The target is an addiction module toxin of the RelE/StbE family, from Leptospiraceae.

Target sequence: MFQIAETETFEEEIKALRLQQRFDKARKTIYSMLKENPYYGKKLKGNYAGLYRYRLGDYRLIYSIDEEEQIVFMLHVVQRKDAY

Starting minibinder sequence: MKKTKLDKLADELLEEFAKKLEEEKGAPPLERQVIIREIIKERLNVSEDQLSKLAAKGLAYYSIVAGKRLSKEKKEKARKAWRSFVRLHGKPI

A model of the two together, with the target as the first chain:
Amino acid sequence: MFQIAETETFEEEIKALRLQQRFDKARKTIYSMLKENPYYGKKLKGNYAGLYRYRLGDYRLIYSIDEEEQIVFMLHVVQRKDAY
Amino acid sequence: MKKTKLDKLADELLEEFAKKLEEEKGAPPLERQVIIREIIKERLNVSEDQLSKLAAKGLAYYSIVAGKRLSKEKKEKARKAWRSFVRLHGKPI
């Protein structure tokens, strides 16, 4: 089973978007799902290859998967319009 | 135990990622991956598939190593994991 690691950047972005309460409600479900199968998100292509995206309403969770260490890294959270 | 040439390069890459991403801190989140990719391309001879894997891991591990809140032990574990990955997939230019 994978472990979830949130980077400091991810935590800062949750604060900046004022998502603490909303994300806390969704976190258990999302993290339970990613721990079981981190490949549920959309695999990004091209210059963004290696990253995955999970949709959360108007927000996108950007993460990567380290199979060797069995860790899912939560890297960014952004509004859909700001991801690019 | 002595660091290999690739271990020194792996350490330098994390420092370069941190420096460049601080210079470009206004960049959109997905552009940070592009920045990491370009730095790797300048230092390592890798396939596109390995470049993608290295960039994604580099983005994660630079964040851990450059972070302010994690213990010295966790940062060193992250450095070792990153070095191992570079050794597995990288050839210096």
């Amino acid at each position: 089973m994978f472990q979830i690691a949130e980077t400091e950047t991810f935590e800062e972005e949750i604060k900046a978007l004022r998502l603490q309460q909303r994300f806390d409600k969704a976190r258990k479900t999302i993290y339970s799902m990613l721990k079981e199968n981190p490949y549920y998100g959309k695999k990004l292509k091209g210059n963004y290859a290696g990253l995955y995206r999970y949709r959360l309403g108007d927000y996108r969770l950007i993460y990567s998967i380290d199979e060797e260490e069995q860790i899912v890294f939560m890297l960014h959270v952004v509004q859909r319009k700001d991801a690019y | 135990m002595k660091k290999t040439k690739l271990d020194k390069l792996a350490d330098e890459l994390l420092e370069e990622f941190a420096k460049k991403l601080e210079e470009e801190k206004g960049a959109p989140p997905l552009e940070r991956q592009v920045i990491i990719r370009e730095i790797i391309k300048e230092r390592l001879n890798v396939s596109e598939d390995q470049l993608s894997k290295l960039a994604a891991k580099g983005l994660a591990y630079y964040s851990i190593v450059a972070g302010k809140r994690l213990s010295k032990e966790k940062k060193e574990k992250a450095r070792k994991a990153w070095r191992s990955f570079v050794r597995l997939h990288g050839k210096p230019i």

Every structure and outcome described here is a computed prediction, and none rests on a binding measurement.

## Round 1: E31D

The binder mutation E31D scores level with the starting design. E31, in the binder's second helix, hydrogen-bonds to target Y48, while the shorter aspartate only grazes that ring. Nearby, binder P28 loses contact with target Y84, and binder L30 loses both its contact with target L44 and its backbone hydrogen bond to target A83. These interactions appear to be dispensable, but giving them up brings no benefit, so the starting design remains the current lead.

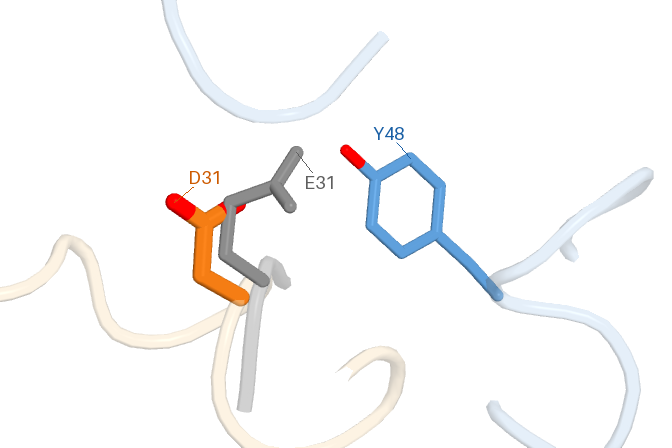
E31D beside target Y48, with the old side chain in gray, the new one in orange and the target in blue. In every panel, a dashed line is a polar contact in that particular model; the discussion ignores those that don't recur across predictions.

## Round 2: R69M

Predicted binding is weaker with R69M. Binder R69 sits in the loop after the third helix, where it lies against target E8, hydrogen-bonds to it through the backbone and forms a salt bridge with target E11. Methionine is long but uncharged, and it hardly reaches either glutamate. A positive side chain probably helps hold the loop against this acidic patch, and R69 stays.

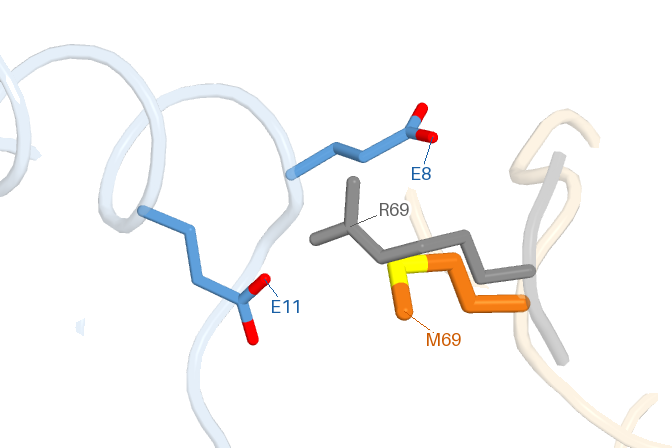
R69M with target E8 and E11.

## Round 3: I64T

I64T ranks lower than the current lead. Binder I64, in the third helix, rests on F73, an aromatic residue in a target strand. Threonine keeps the branched shape but is smaller and more polar, and little of the contact survives. The ring seems to need a substantial nonpolar partner, so isoleucine is retained.

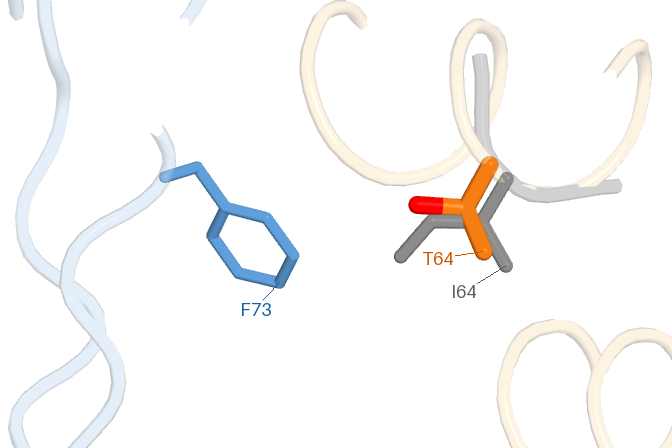
I64T next to target F73.

## Round 4: G67A

G67A brings a predicted gain. Binder G67, in the loop after the third helix, makes only glancing contact with target E8, whereas the methyl group of alanine settles against it. Alanine also restricts the backbone more than glycine does, which may steady the loop.

The contacts of binder P28 with target Y84 and of binder L30 with target L44 disappear, along with the backbone bond from L30 to target A83. These are the same interactions that prove dispensable in round 1. The G67A design becomes the current lead.

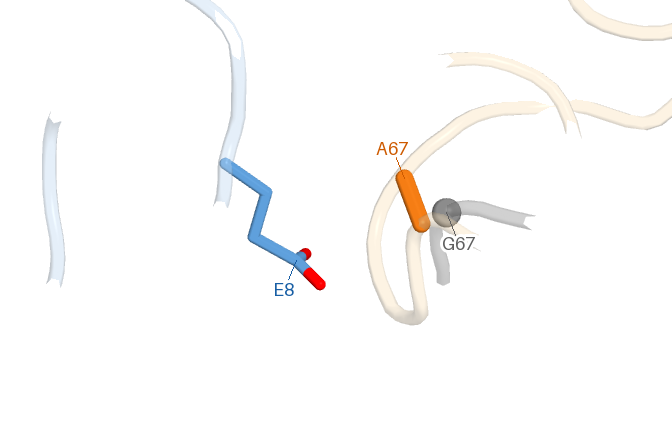
G67A alongside target E8.

## Round 5: L30E

L30E scores far below the current lead. Binder L30, in the second helix, lies against target Y48, I62 and A83, a largely nonpolar group. Glutamate leaves I62 and A83, touching and hydrogen-bonding to target N47 and Y48 instead.

The rest of the interface shifts too. Binder P29 meets target Y48, and binder Q33 trades its bond to the target A49 backbone for contact with N47. Binder V34 comes away from Y48, while binder K57 exchanges its salt bridge to target E68 for a bond to the target I65 backbone. The likely problem is a charge placed where the target favors a hydrocarbon, a cost the new hydrogen bonds do not repay. The mutation is dropped.

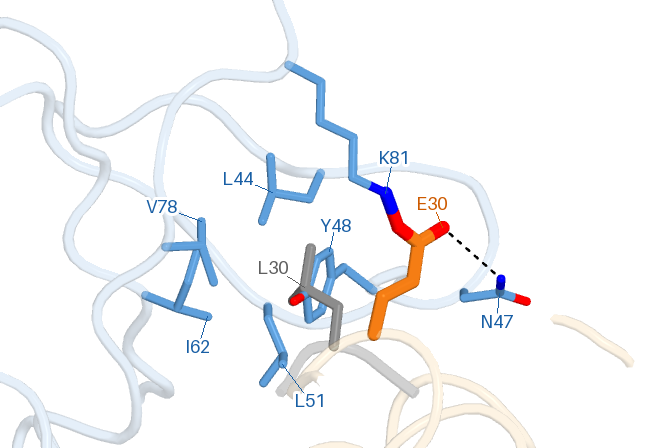
L30E among target L44, N47, Y48, L51, I62, V78 and K81.

## Round 6: A67R

With A67R, the design is expected to be a much weaker binder. Arginine preserves alanine's contact with target E8 and adds a salt bridge to target E11 and a hydrogen bond to the target E6 backbone. Farther away, binder A81 gains contact with target E69.

However, binder K68 and R69 lose their backbone hydrogen bonds to target E8, and R69 no longer rests against it. The long side chain seems to make its own interactions at the expense of the loop's fit. Even beside acidic residues, a small side chain appears to suit position 67 better, and alanine stays.

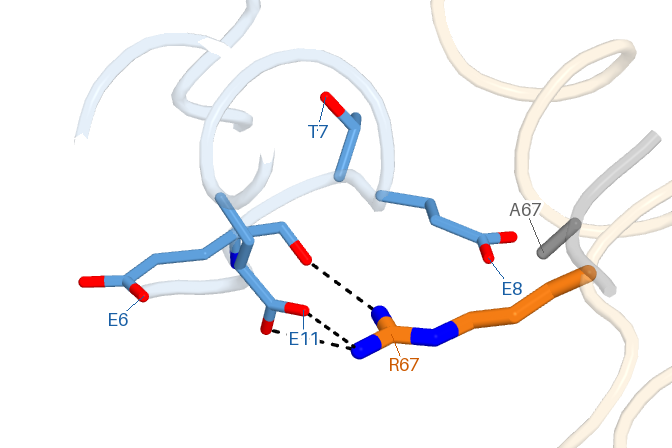
A67R with target E6, T7, E8 and E11.

## Round 7: L30I

The result for L30I is a predicted loss. Like leucine, isoleucine touches target Y48 and I62, but it contacts target Y84 in place of A83. Binder E31 also comes to rest against Y48.

The contacts alone do not explain the decline. Isoleucine branches closer to the backbone, which may suit the helix or the local space less well. The penalty is smaller than for glutamate, suggesting that nonpolar character matters here and that shape matters as well. L30 is kept.

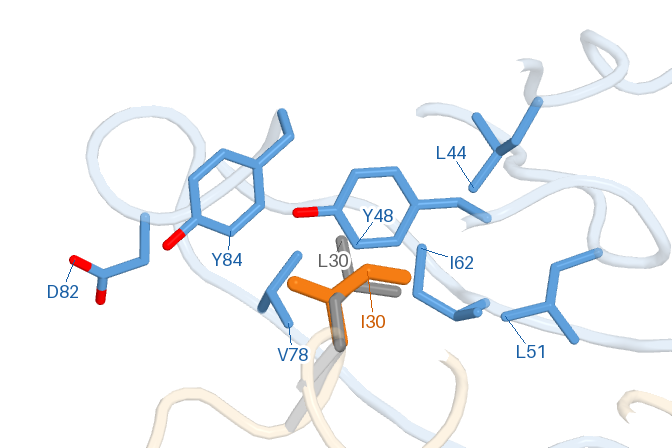
L30I among target L44, Y48, L51, I62, V78, D82 and Y84.

## Round 8: R37Q and K57Y

Together, R37Q and K57Y rank far lower than the current lead. Before the change, binder R37 in the second helix touches target N47. Binder K57 in the third helix lies against target D66 and forms salt bridges with D66 and E68.

The variant cannot be placed reliably on the target, so its new contacts are unknown. The pair removes positive charge at both sites and introduces a bulky ring at 57, but the effects cannot be separated. Neither mutation is carried forward.

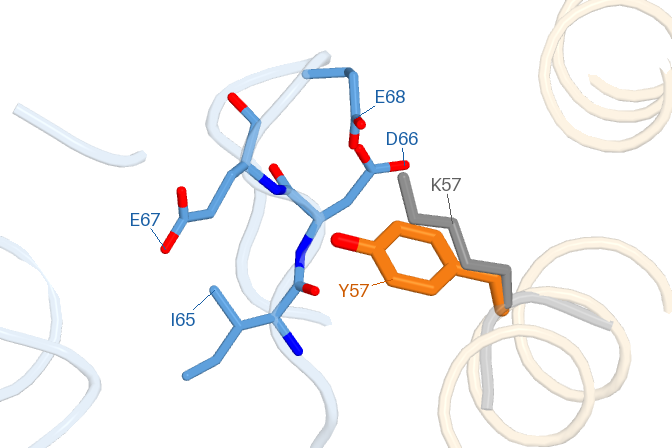
K57Y near target I65, D66, E67 and E68, with the variant laid onto the earlier design's pose.

## Round 9: A56V

A56V produces a large predicted loss. Binder A56, in the third helix, sits directly against G50 in a target loop. Because glycine has no side chain, this is a close approach to the target's backbone.

With valine, the prediction yields no dependable arrangement of the complex. A plausible reading is that the site has room for a methyl group and little more, so even a modest enlargement keeps the helix from seating. Alanine remains.

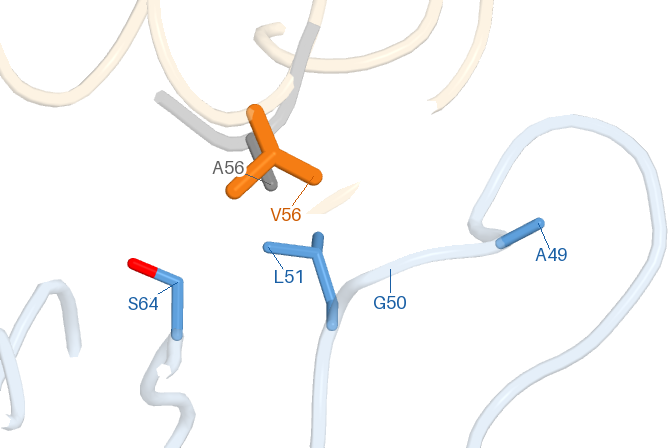
A56V with target A49, G50, L51 and S64.

## Round 10: R37A

Predicted binding is much weaker with R37A. Arginine reaches target N47, while alanine makes no consistent contact with the target. Binder V34 also loses target N47 and Y48, and binder K57 loses its salt bridge to target E68. New hydrogen bonds form from binder Q33 to the target N47 backbone and from binder S52 to the backbone of target G46 and N47, but they do not compensate.

The penalty is large for such a modest direct contact, so arginine may also help set the binder's position against this target loop. R37Q could likewise have contributed in round 8, although that is unproven. R37 is retained.

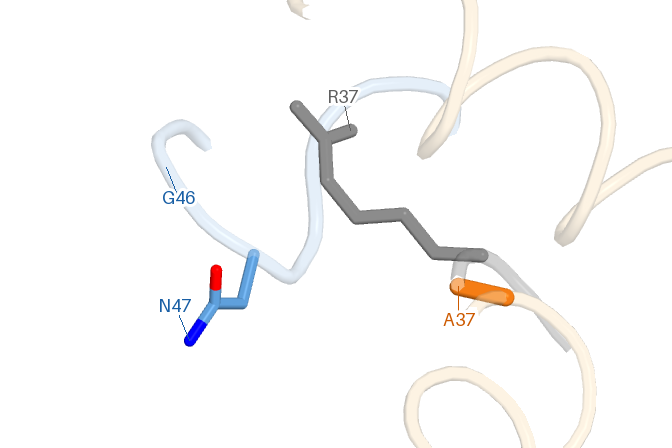
R37A near target G46 and N47.

## Round 11: Q33F and F85H

The combination of Q33F and F85H scores above the current lead. Binder Q33, in the second helix, touches target Y48 and L51 and hydrogen-bonds to the A49 backbone. Phenylalanine gives up that bond but spreads across target N47, Y48, A49 and L51, a plausible fit for a broad nonpolar ring.

In the binder's fourth helix, F85 rests against target E68. Histidine keeps that contact and adds a hydrogen bond to target D66, offering a polar ring to an acidic surface. Meanwhile, binder V34 loses target N47, and binder K57 loses its salt bridge to D66. Either mutation, or both, could account for the gain, and they enter the current lead together.

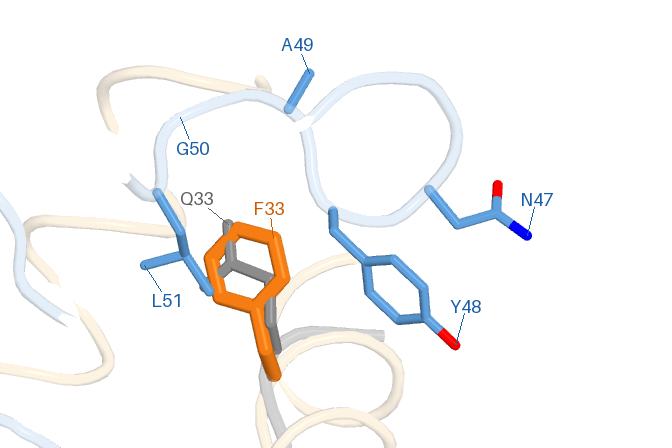
Q33F with target N47, Y48, A49, G50 and L51.

## Round 12: R32Y and A56N

R32Y with A56N scores far below the current lead. Binder R32, in the second helix, only brushes target H76, while binder A56 sits against target G50. The prediction leaves the variant's placement unresolved, so neither new side chain has contacts that can be trusted.

Asparagine is larger than alanine, and the result agrees with the crowding inferred for valine. R32Y is not tested alone, however, and its share is unknown. Both mutations are discarded.

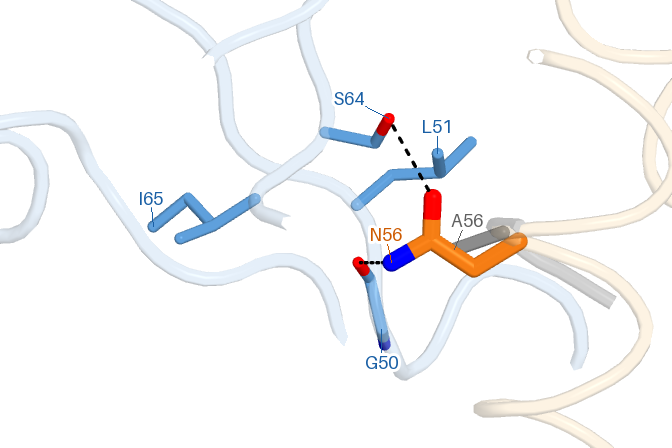
A56N with target G50, L51, S64 and I65.

## Round 13: S52D and Y61W

S52D and Y61W, both in the binder's third helix, leave the ranking essentially unchanged. Aspartate at 52 touches target A49, just as serine does. Tryptophan at 61 preserves tyrosine's hydrogen bond to target D66 and its contact with target F73, and extends to target E69 and I71.

Both aromatic side chains can donate a hydrogen bond, which may explain why the swap is tolerated. The wider contact gives the pair no net advantage, though opposing effects could be cancelling. The current lead keeps S52 and Y61.

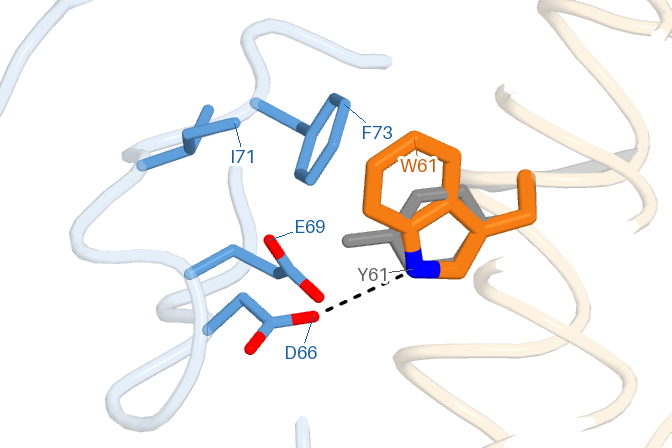
Y61W with target D66, E69, I71 and F73.

## Round 14: L30Q

The L30Q variant is expected to be a far weaker binder. In the current lead, binder L30 rests on target Y48. Glutamine keeps that contact, touches target Y84, and forms hydrogen bonds to the target D82 backbone and, through its own backbone, to Y84. Binder P29 also gains contact and a backbone bond with Y84.

In exchange, binder F33 loses target A49, binder V34 loses target Y48, and binder L59 loses target L75. Since neutral glutamine is heavily penalized like glutamate, polarity seems to be the trouble at this position, beyond charge alone. Leucine stays.

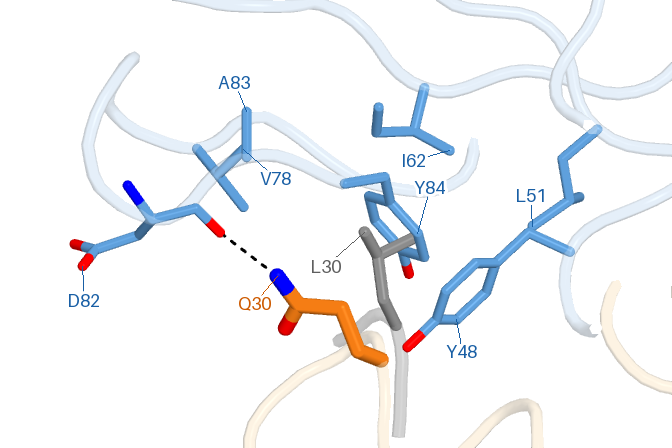
L30Q among target Y48, L51, I62, V78, D82, A83 and Y84.

## Round 15: A56L and L59F

Pairing A56L with L59F gives a large predicted loss. In the current lead, these third-helix residues meet target G50 and L75, respectively. Enlarging both leaves no trustworthy model of the complex.

Every variant with a larger residue at 56 shares this outcome, which supports a tight size limit there. Only valine is tested alone, so the effect of L59F remains open. Neither mutation is adopted.

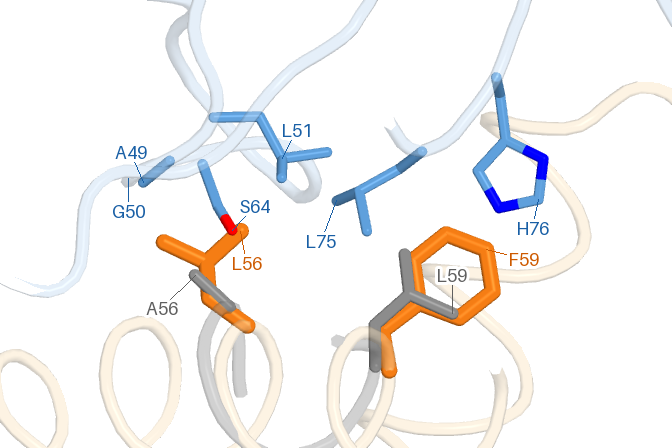
A56L and L59F with target A49, G50, L51, S64, L75 and H76.

## Round 16: K57L

K57L ranks higher than the current lead. By this stage, binder K57 lies against target D66 without forming a salt bridge, and leucine maintains that contact. Around it, binder S52 gains a hydrogen bond to the target A49 backbone, binder A56 gains a backbone hydrogen bond to target S64, and binder H85 now rests against D66.

A compact side chain that favors helices may let the third helix seat more closely. Positive charge at 57 appears unnecessary in this design, although that need not hold before round 11 or extend to the bulkier tyrosine. K57L joins the current lead.

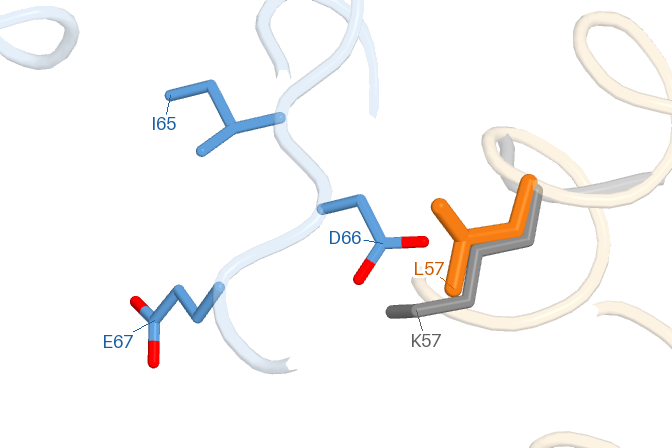
K57L with target I65, D66 and E67.

## The final design

The best design overall carries Q33F, K57L, G67A and F85H. It scores far above the starting design, and its interface is predicted with confidence.

Final sequence: MKKTKLDKLADELLEEFAKKLEEEKGAPPLERFVIIREIIKERLNVSEDQLSKLAALGLAYYSIVAAKRLSKEKKEKARKAWRSHVRLHGKPI

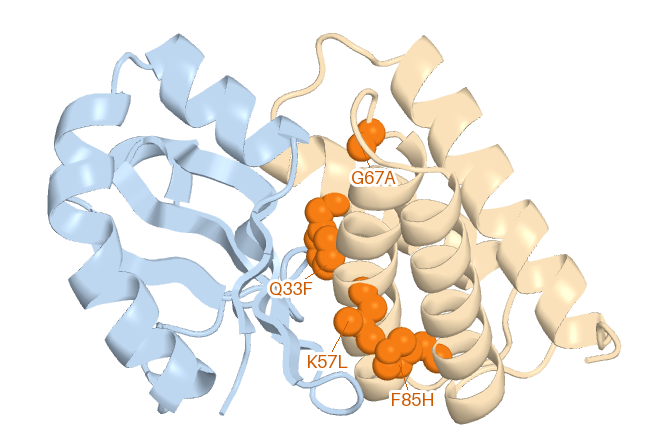
The whole final complex, with the target in pale blue, the binder in pale orange and the side chains that differ from the start as orange spheres.

## What the predictions favor

Around target Y48, the predictions favor nonpolar side chains on the binder's second helix. Leucine is the best residue tried at 30, where isoleucine is worse and polar replacements are much worse. Binder V34 also touches Y48, and F33 covers the surrounding loop, though its benefit is established only together with H85. Binder R37 is worth keeping even though it is not among the final design's main contacts.

Along the third helix, the preference is for alanine at 56, opposite target G50, and larger residues are best avoided there. Binder A60, Y61 and I64 cover target F73, while binder L59 meets target L75. Position 64 favors isoleucine over the smaller, polar threonine, and 61 appears to accept either tyrosine or tryptophan. Near target D66, the favored arrangement combines leucine at 57 with hydrogen bonds from binder Y61 and H85.

At target E8, the predictions favor alanine at binder position 67, arginine at 69, and intact backbone hydrogen bonds from binder K68 and R69. Across the interface, they argue against adding a salt bridge or hydrogen bond when it displaces the neighboring loop or nonpolar contacts.